# A nanobody against the Desulfuromonadia toxin: notebook of single replacements

The surface that the binder covers is mixed. Loop and strand residues offer polar groups and exposed backbone, a cluster of tryptophan and leucine side chains gives a greasy centre, and a helix brings charge to one edge. The target is Toxin, from Desulfuromonadia, and the binder is a nanobody.

Target sequence: MQEFHYFPTPNFAARLSKIEKHDPPGHARILGVIDRLLKNPGDADGWMHGAFQGRLKKYVGRRDYRLIYHWCELCRKEGKKFEDKCGFCQQVQDNSVVFFEIYHKNEANRI

Starting nanobody: EVQLVESGGGVVQPGGSLRLSCVASRIGYILEPIAWYRQTPGNQRDWLATIFYNGVTSYADSVKGRFTVSRDNAKNTVYLQMNSLRPEDTALYYCRDLEYEYWGQGTLVTVSS

Co-folded model of the target and the binder:
């Protein structure tokens, strides 16, 4: 098994729970994308700018949602670039993926 | 605007090797990170591999062990070394810049028996 460990931030967990309530099909697609990223975190669709600059982005479905994440091996080779944004660094191994945010395409201007 | 240029495609026999290259159209543009994809007619582009400037790589299961992505920072070039090629590897191969989501035009690889 080559699966990475799953580490949602409190913000990510809260956003995912809200989506489960208000868009169950979207929630199911998000879970599917999370599973794929836990197997292959390098299969990103982009690199974030702005407040999440330097973290990875993955589209969900026909680009309805975006996930913002990073994997710990990459972060550490960048000098623990997100240590102060993450809070998990002392608790997790290199083969871990931290999920920071979910946003809908209509929220892109807020990110 | 920056465009990516793939090269190195061609016709090879099964079991053969090819090395693809990816460069930017603008001198001085730093490739970081770069992903390789391939596409067959009627299908979506399949992700193959990603390389970051710091040397971290990731591979799709379908090509792991046969394909190697690498970079030469002095030449600002990313490579895809393809070994043990099979007819099902026949496709149009693209490199993609994840920073600004730029795509290349693709380079055709044909593996014929």
């Amino acid at each position: 098994m080559q699966e990475f460990h799953y580490f949602p931030t409190p913000n990510f967990a809260a956003r995912l729970s809200k989506i489960e309530k208000h868009d169950p099909p979207g929630h199911a697609r998000i879970l599917g994308v999370i599973d794929r990223l836990l197997k292959n975190p390098g299969d990103a669709d982009g690199w974030m700018h702005g407040a999440f600059q330097g973290r990875l982005k993955k589209y969900v479905g026909r680009r309805d949602y975006r996930l913002i994440y990073h994997w710990c091996e990459l972060c550490r080779k960048e000098g623990k670039k997100f240590e102060d944004k993450c809070g998990f660094c002392q608790q997790v191994q290199d083969n871990s993926v931290v999920f920071f945010e979910i946003y809908h395409k209509n929220e892109a201007n807020r990110i | 605007e920056v465009q990516l240029v793939e090269s190195g495609g061609g016709v090879v026999q099964p079991g053969g090797s090819l090395r693809l290259s990816c460069v930017a159209s603008r001198i001085g543009y730093i490739l970081e990170p770069i992903a390789w994809y391939r596409q067959t007619p009627g299908n979506q582009r399949d992700w193959l591999a990603t390389i970051f400037y710091n040397g971290v790589t990731s591979y799709a299961d379908s090509v792991k062990g046969r394909f190697t992505v690498s970079r030469d920072n002095a030449k600002n070039t990313v490579y895809l070394q393809m070994n043990s090629l099979r007819p099902e590897d026949t496709a149009l191969y693209y490199c993609r810049d994840l920073e600004y989501e730029y795509w290349g035009q693709g380079t055709l690889v044909t593996v014929s028996s």

Residues are numbered sequentially along each chain, not by an antibody scheme. Both chains have a Trp47 and a Tyr59, so the owner is always stated.

In the starting model, the binder's Phe52 and Val56 (CDR2) lie against the target's Trp71 and Leu74. Pro33 (CDR1) rests on the target's Trp47, and the binder's own Trp47, a framework residue, covers Asn40, Gly42 and Asp43. CDR3 runs along Asp45, Trp47 and His49, with Glu101 hydrogen-bonded to the target's Tyr59.

No structure or outcome here is measured: each effect on binding is a computational judgement, taken from how a structure prediction model rates the interface. Each trial changes the parent, the best design so far.

## 1. N54V

Asn54 sits in CDR2 beside the target's helix, where it makes only marginal contact with Leu74, Lys77 and Glu78. The replacement is valine.

The N54V variant's affinity for the target is estimated to be far higher than that of the parent. Val54 now rests against Lys77 and Glu78, while Arg96 gives up its packing against Asp45. A likely reason is that valine's nonpolar side chain suits the carbon-rich stretches of these two long residues better than asparagine's polar one. N54V is carried forward.

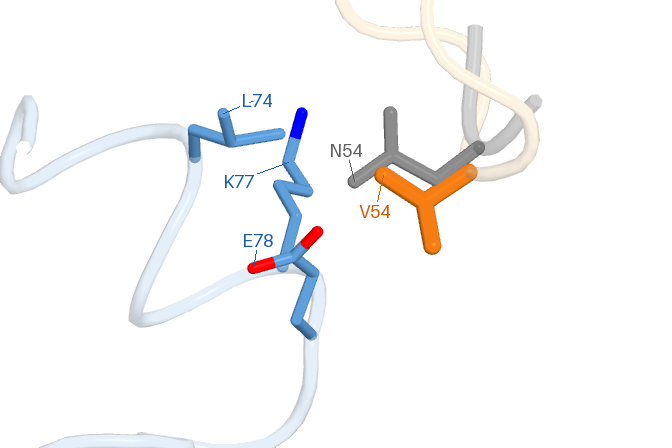
Close-up of N54V, with the old side chain in gray, the new one in orange and the target's Leu74, Lys77 and Glu78 in blue. Each close-up shows one of several predicted models, with close polar atoms joined by dashes; the text goes by what most predictions agree on, which may be fewer bonds.

## 2. E32Y

Glu32, in CDR1, lies close to the target's Glu78, so two negative charges face each other. The replacement is tyrosine, which removes the binder's charge and adds an aromatic ring.

Following E32Y, predicted binding to the target is reduced. Tyr32 finds no lasting contact with the target. Relief of the like-charge pair would be expected to help, so the contacts do not explain this result. The parent keeps Glu32.

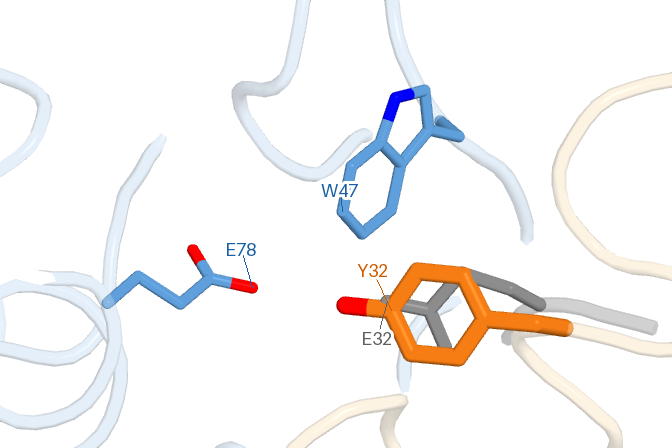
Close-up of E32Y, with the target's Trp47 and Glu78.

## 3. Y59H

The binder's Tyr59, at the end of CDR2, only grazes the target's Asn40. The replacement is histidine, a smaller and more polar ring.

What Y59H does, basically, is leave predicted binding about as it was. His59 grazes Asn40 in the same way, and elsewhere the binder's Glu101 loses its packing against the target's Tyr59. The likely reason for so little change is that this side chain has little contact to lose. The parent stands.

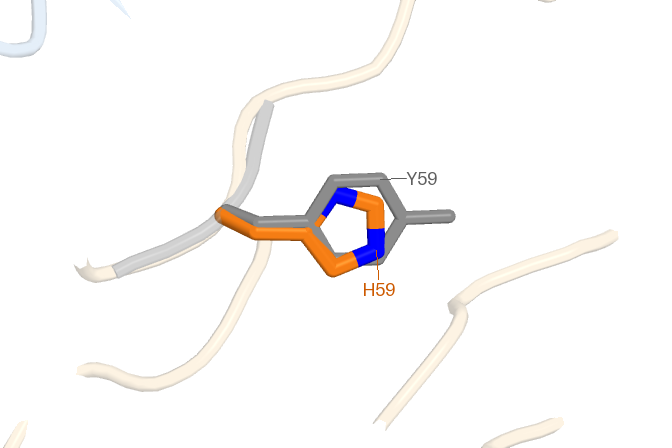
Close-up of Y59H, where no target residue is near enough to be drawn.

## 4. Y100W

Tyr100, in CDR3, lies against the target's His49. The replacement is tryptophan, a larger aromatic side chain.

With Y100W in place, predicted binding stays roughly level. Trp100 covers His49 as the tyrosine did. One aromatic side chain probably stands in for the other here, and the extra size brings no new partner. The parent is unchanged.

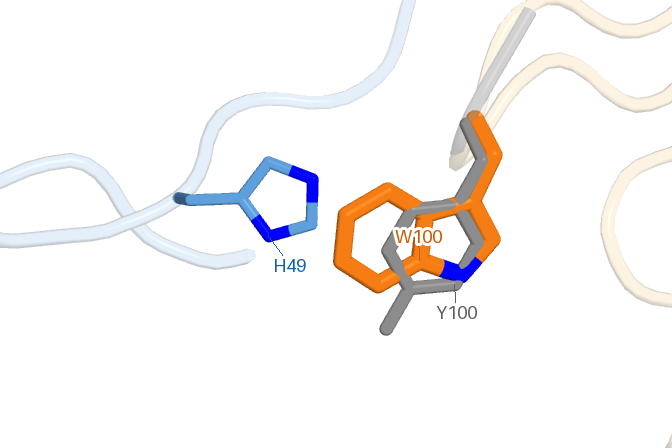
Close-up of Y100W, with the target's His49.

## 5. F52L

Phe52, in CDR2, is set among the target's Leu56, Trp71 and Leu74. The replacement is leucine, still nonpolar but smaller and without a ring.

What F52L produces, where the target is concerned, is much weaker predicted binding. The model no longer places the binder with confidence, so Leu52 has no contacts that can be trusted. The loss suggests that being greasy is not enough at this position, and that the size or aromatic character of phenylalanine matters. Phe52 stays in the parent.

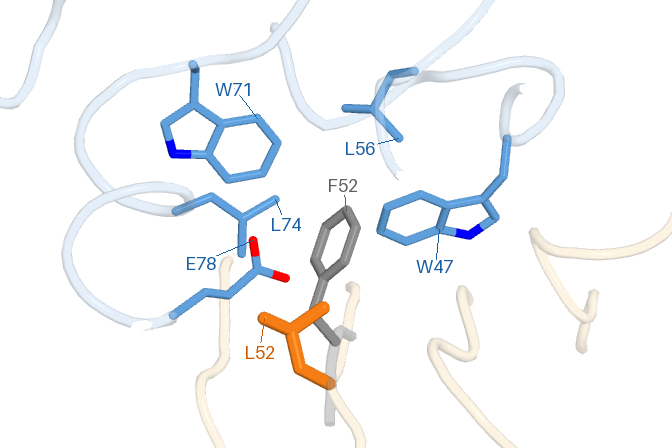
Close-up of F52L, with the target's Trp47, Leu56, Trp71, Leu74 and Glu78.

## 6. S58D

Ser58, in CDR2, touches the target's Trp71 and makes no hydrogen bond. The replacement is aspartate, which is longer and negatively charged.

The S58D variant's affinity for the target is estimated to be higher than that of the parent. Asp58 hydrogen-bonds to Asn40 and to the backbone of Gly42, and it packs against Asn40, Gly42 and Trp71. Nearby, Thr50 gains packing on Gly42, Val56 gains packing on Glu73, and the backbone of the binder's Tyr59 bonds to Asn40. In CDR3, Leu98 loses Gly46 and Glu101 loses its packing on the target's Tyr59. The new hydrogen bonds are the likeliest source of the gain. S58D joins the parent.

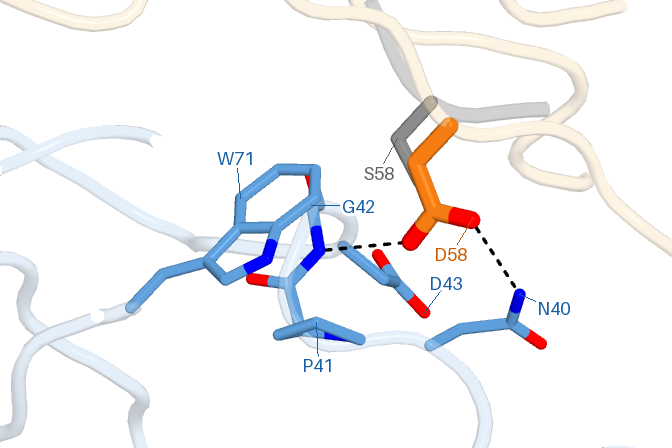
Close-up of S58D, with the target's Asn40, Pro41, Gly42, Asp43 and Trp71.

## 7. Y100N

Tyr100 still lies against the target's His49. The replacement this time is asparagine, small and polar, with no ring.

Following Y100N, predicted binding to the target is essentially unaltered. Asn100 makes no lasting contact, so the packing on His49 is gone at no visible cost. That contact probably carries little weight, which also fits the level result with tryptophan. The parent keeps Tyr100.

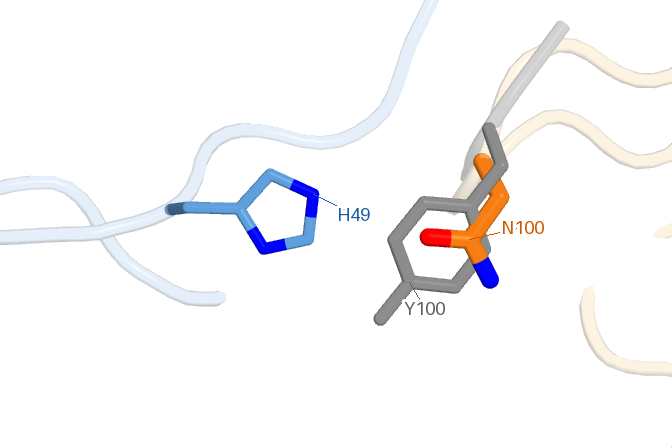
Close-up of Y100N, with the target's His49.

## 8. Y53K

Tyr53, in CDR2, has no lasting contact with the target. The replacement is lysine, which swaps an aromatic ring for a flexible positive charge.

What Y53K does, basically, is reduce predicted binding. Lys53 touches nothing steadily either. Elsewhere Arg96 forms a salt bridge with Asp45 and packs against it, while Thr50 loses Gly42 and Val56 loses Glu73. Those two losses may contribute, but the contacts give no firm explanation. The parent stands.

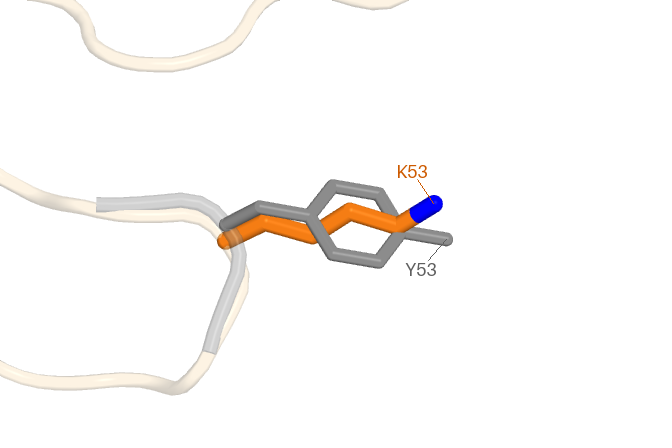
Close-up of Y53K, where no target residue is near enough to be drawn.

## 9. E99W

Glu99, in CDR3, packs against the target's Trp47 and His49. The replacement is tryptophan, which is bulky and uncharged.

With E99W in place, predicted binding falls steeply. The model finds no dependable placement, so the new contacts cannot be read. Tryptophan's bulk may be too much for a spot that holds glutamate, though the loss of charge could matter as well. Glu99 remains in the parent.

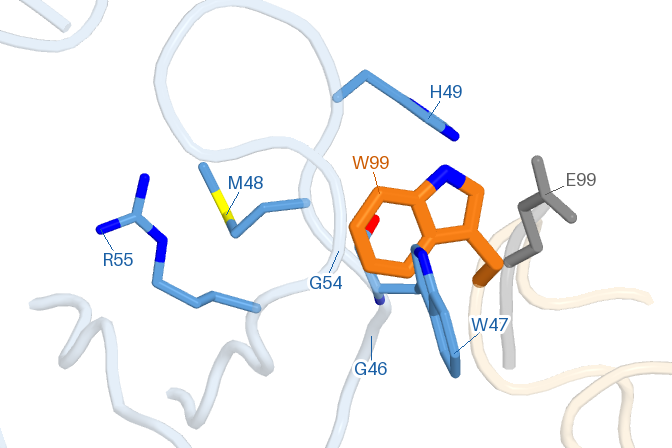
Close-up of E99W, laid onto the earlier design's pose, with the target's Gly46, Trp47, Met48, His49, Gly54 and Arg55.

## 10. D58I

Asp58 hydrogen-bonds to the target's Asn40 and to the backbone of Gly42, and it also touches Trp71. The replacement is isoleucine, which is nonpolar.

What D58I produces, where the target is concerned, is far weaker predicted binding. Ile58 turns to Phe4 and Pro41 instead, and the backbone bond from the binder's Tyr59 to Asn40 disappears. Isoleucine's side chain cannot form hydrogen bonds, which probably accounts for much of the loss. Asp58 stays.

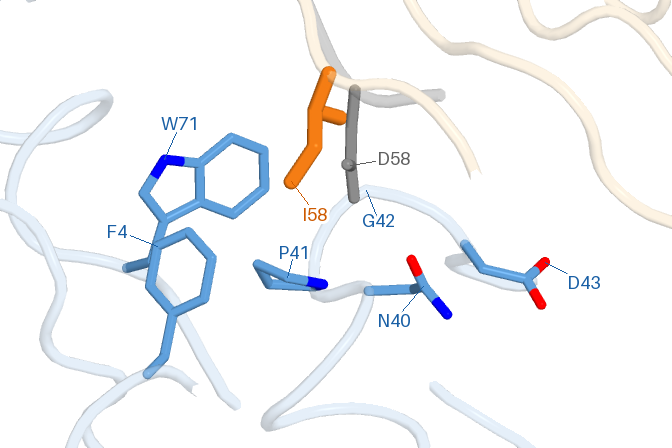
Close-up of D58I, with the target's Phe4, Asn40, Pro41, Gly42, Asp43 and Trp71.

## 11. F52D

Phe52 now contacts the target's Trp47, Leu56, Trp71 and Leu74. The replacement is aspartate, small and negatively charged.

The F52D variant's affinity for the target is estimated to be far lower than that of the parent. No trustworthy placement remains from which to read contacts. A charge set among tryptophans and leucines is likely to be costly, since water suits it better. Phe52 stays.

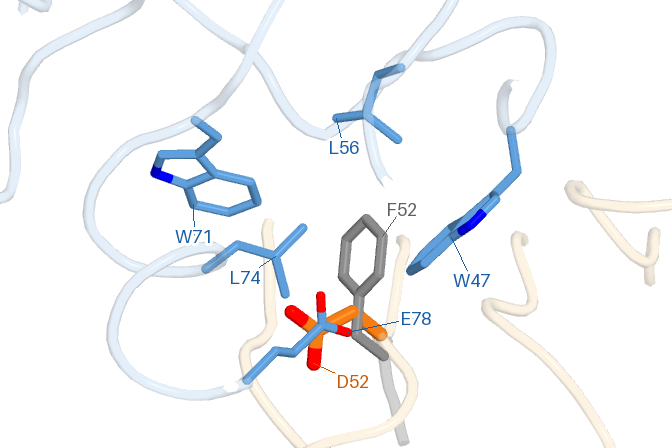
Close-up of F52D, laid onto the earlier design's pose, with the target's Trp47, Leu56, Trp71, Leu74 and Glu78.

## 12. V56K

Val56, in CDR2, packs against the target's Trp71, Glu73, Leu74 and Lys77. The replacement is lysine, longer and positively charged.

Following V56K, predicted binding to the target is greatly reduced. The binder's position becomes uncertain, and no contact of Lys56 can be relied on. Glu73 might have welcomed a positive charge, but Lys77 would repel it and the compact nonpolar side chain is lost; together these may explain the drop. Val56 stays.

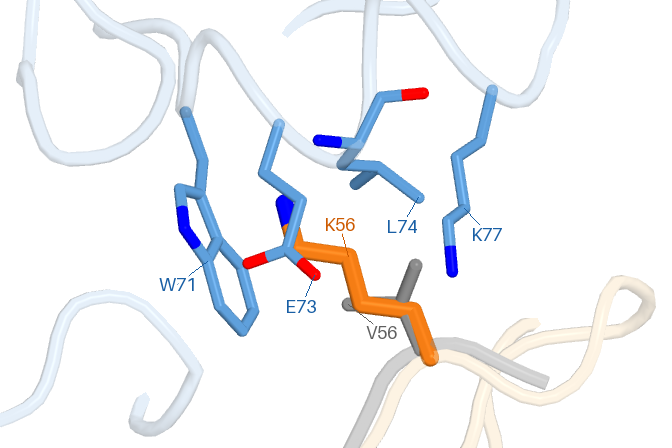
Close-up of V56K, laid onto the earlier design's pose, with the target's Trp71, Glu73, Leu74 and Lys77.

## 13. Y59F

The binder's Tyr59 now reaches the target's Asn40 through a backbone hydrogen bond. The replacement is phenylalanine, which lacks only the hydroxyl group.

What Y59F does, basically, is leave predicted binding close to where it was. Phe59 keeps the same backbone bond. The side-chain hydroxyl therefore seems to add little. The parent is unchanged.

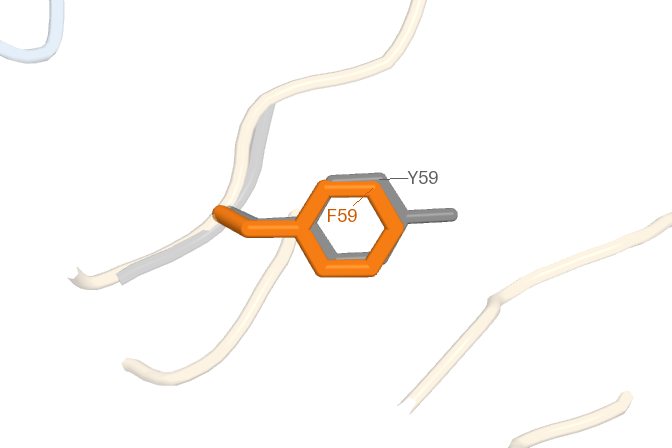
Close-up of Y59F, where no target residue is near enough to be drawn.

## 14. F52L

This replacement returns, now in a parent that carries Asp58. Phe52 contacts the target's Trp47, Leu56, Trp71 and Leu74, and leucine again takes its place.

With F52L in place, predicted binding falls sharply. As before, the binder has no confident position and Leu52 no readable contacts. The same inference applies: leucine probably fills this greasy site too poorly. Phe52 stays in the parent.

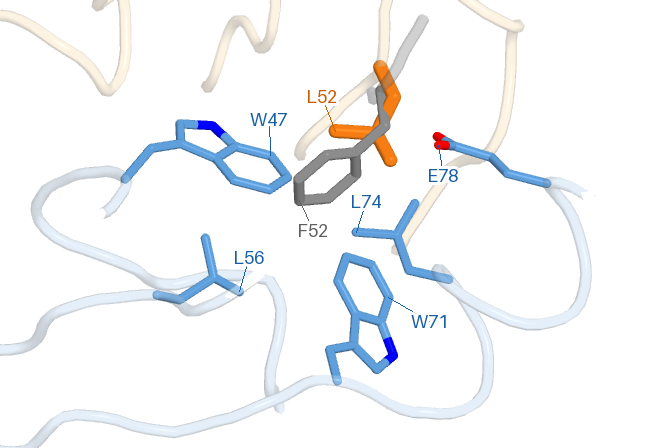
Close-up of F52L in the later parent, with the target's Trp47, Leu56, Trp71, Leu74 and Glu78.

## 15. D58V

Asp58 holds its hydrogen bonds to the target's Asn40 and the backbone of Gly42, along with its packing on Trp71. The replacement is valine, compact and nonpolar.

What D58V produces, where the target is concerned, is much weaker predicted binding. The model offers no reliable placement, so contacts for Val58 are unknown. Like isoleucine, valine has no side-chain group that can hydrogen-bond, and that is the likely problem. Asp58 stays.

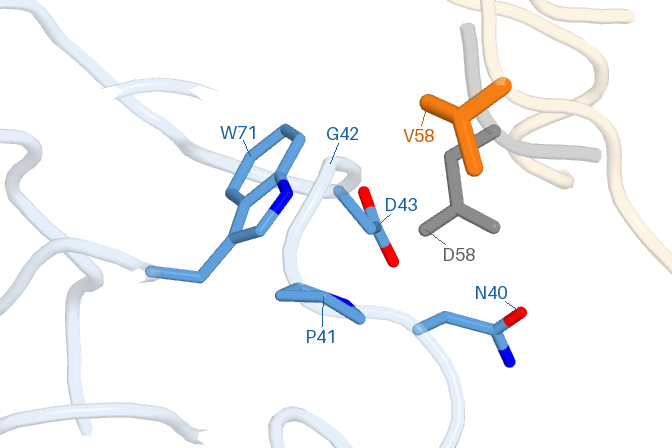
Close-up of D58V, with the target's Asn40, Pro41, Gly42, Asp43 and Trp71.

## 16. P33A

Pro33, in CDR1, rests on the target's Trp47. The replacement is alanine, which is smaller and lacks proline's rigid ring.

The P33A variant's affinity for the target is estimated to be higher than that of the parent. Ala33 still rests on Trp47, and Glu101 regains packing on the target's Tyr59. Against that, Leu98 loses its backbone hydrogen bond with Trp47, and Glu99 no longer packs on Trp47 or His49. The contacts alone do not account for the gain. P33A is carried forward.

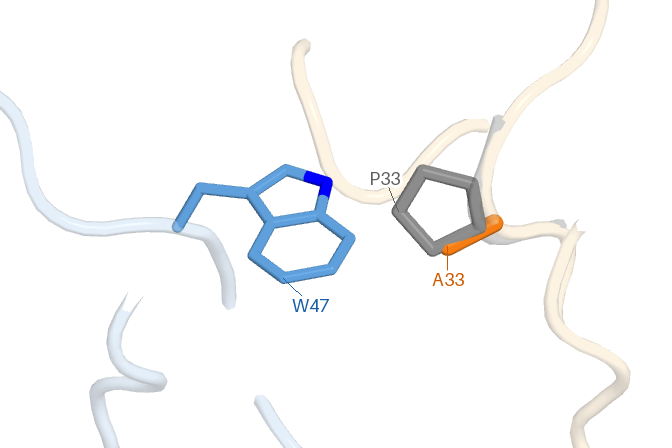
Close-up of P33A, with the target's Trp47.

## The best design

The overall best is the last parent, which carries N54V+S58D+P33A. Its predicted binding is far stronger than the starting design's, and its modelled interface is confident. In it, Glu99 hydrogen-bonds to His49, and Glu101 bonds to the target's Tyr59 and forms a salt bridge with Arg63.

Final nanobody: EVQLVESGGGVVQPGGSLRLSCVASRIGYILEAIAWYRQTPGNQRDWLATIFYVGVTDYADSVKGRFTVSRDNAKNTVYLQMNSLRPEDTALYYCRDLEYEYWGQGTLVTVSS

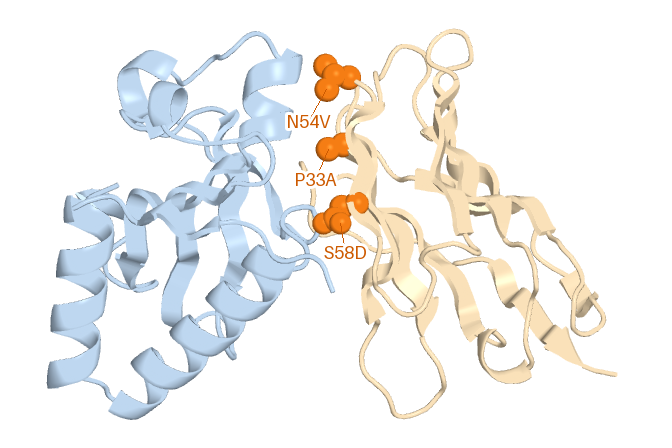
The whole final complex, with the target in pale blue, the binder in pale orange and the side chains that differ from the start as orange spheres.

## What this target wants from a binder

The predictions favor a CDR2 that is greasy in the middle and polar at its far end. Position 52 needs phenylalanine against Trp47, Leu56, Trp71 and Leu74; leucine and aspartate both fail badly there. Position 56 favors valine over lysine beside Trp71 and Leu74, and position 54 favors valine over asparagine against Lys77 and Glu78.

Position 58 wants a side chain that can hydrogen-bond to Asn40 and the Gly42 backbone. Aspartate is predicted to beat serine, while isoleucine and valine cost a great deal.

In CDR1, alanine is favored over proline at position 33, for reasons the contacts leave open, and Glu32 is better kept than changed to tyrosine. In CDR3, Glu99 should not give way to tryptophan. Positions 59 and 100 tolerate the changes tried, so they offer freedom rather than gains.

Above all, the predictions advise against charge in the greasy centre and against purely nonpolar side chains at position 58. Lack of contact does not make a position safe to change: Tyr53 touches nothing steadily, yet lysine there is predicted to weaken binding.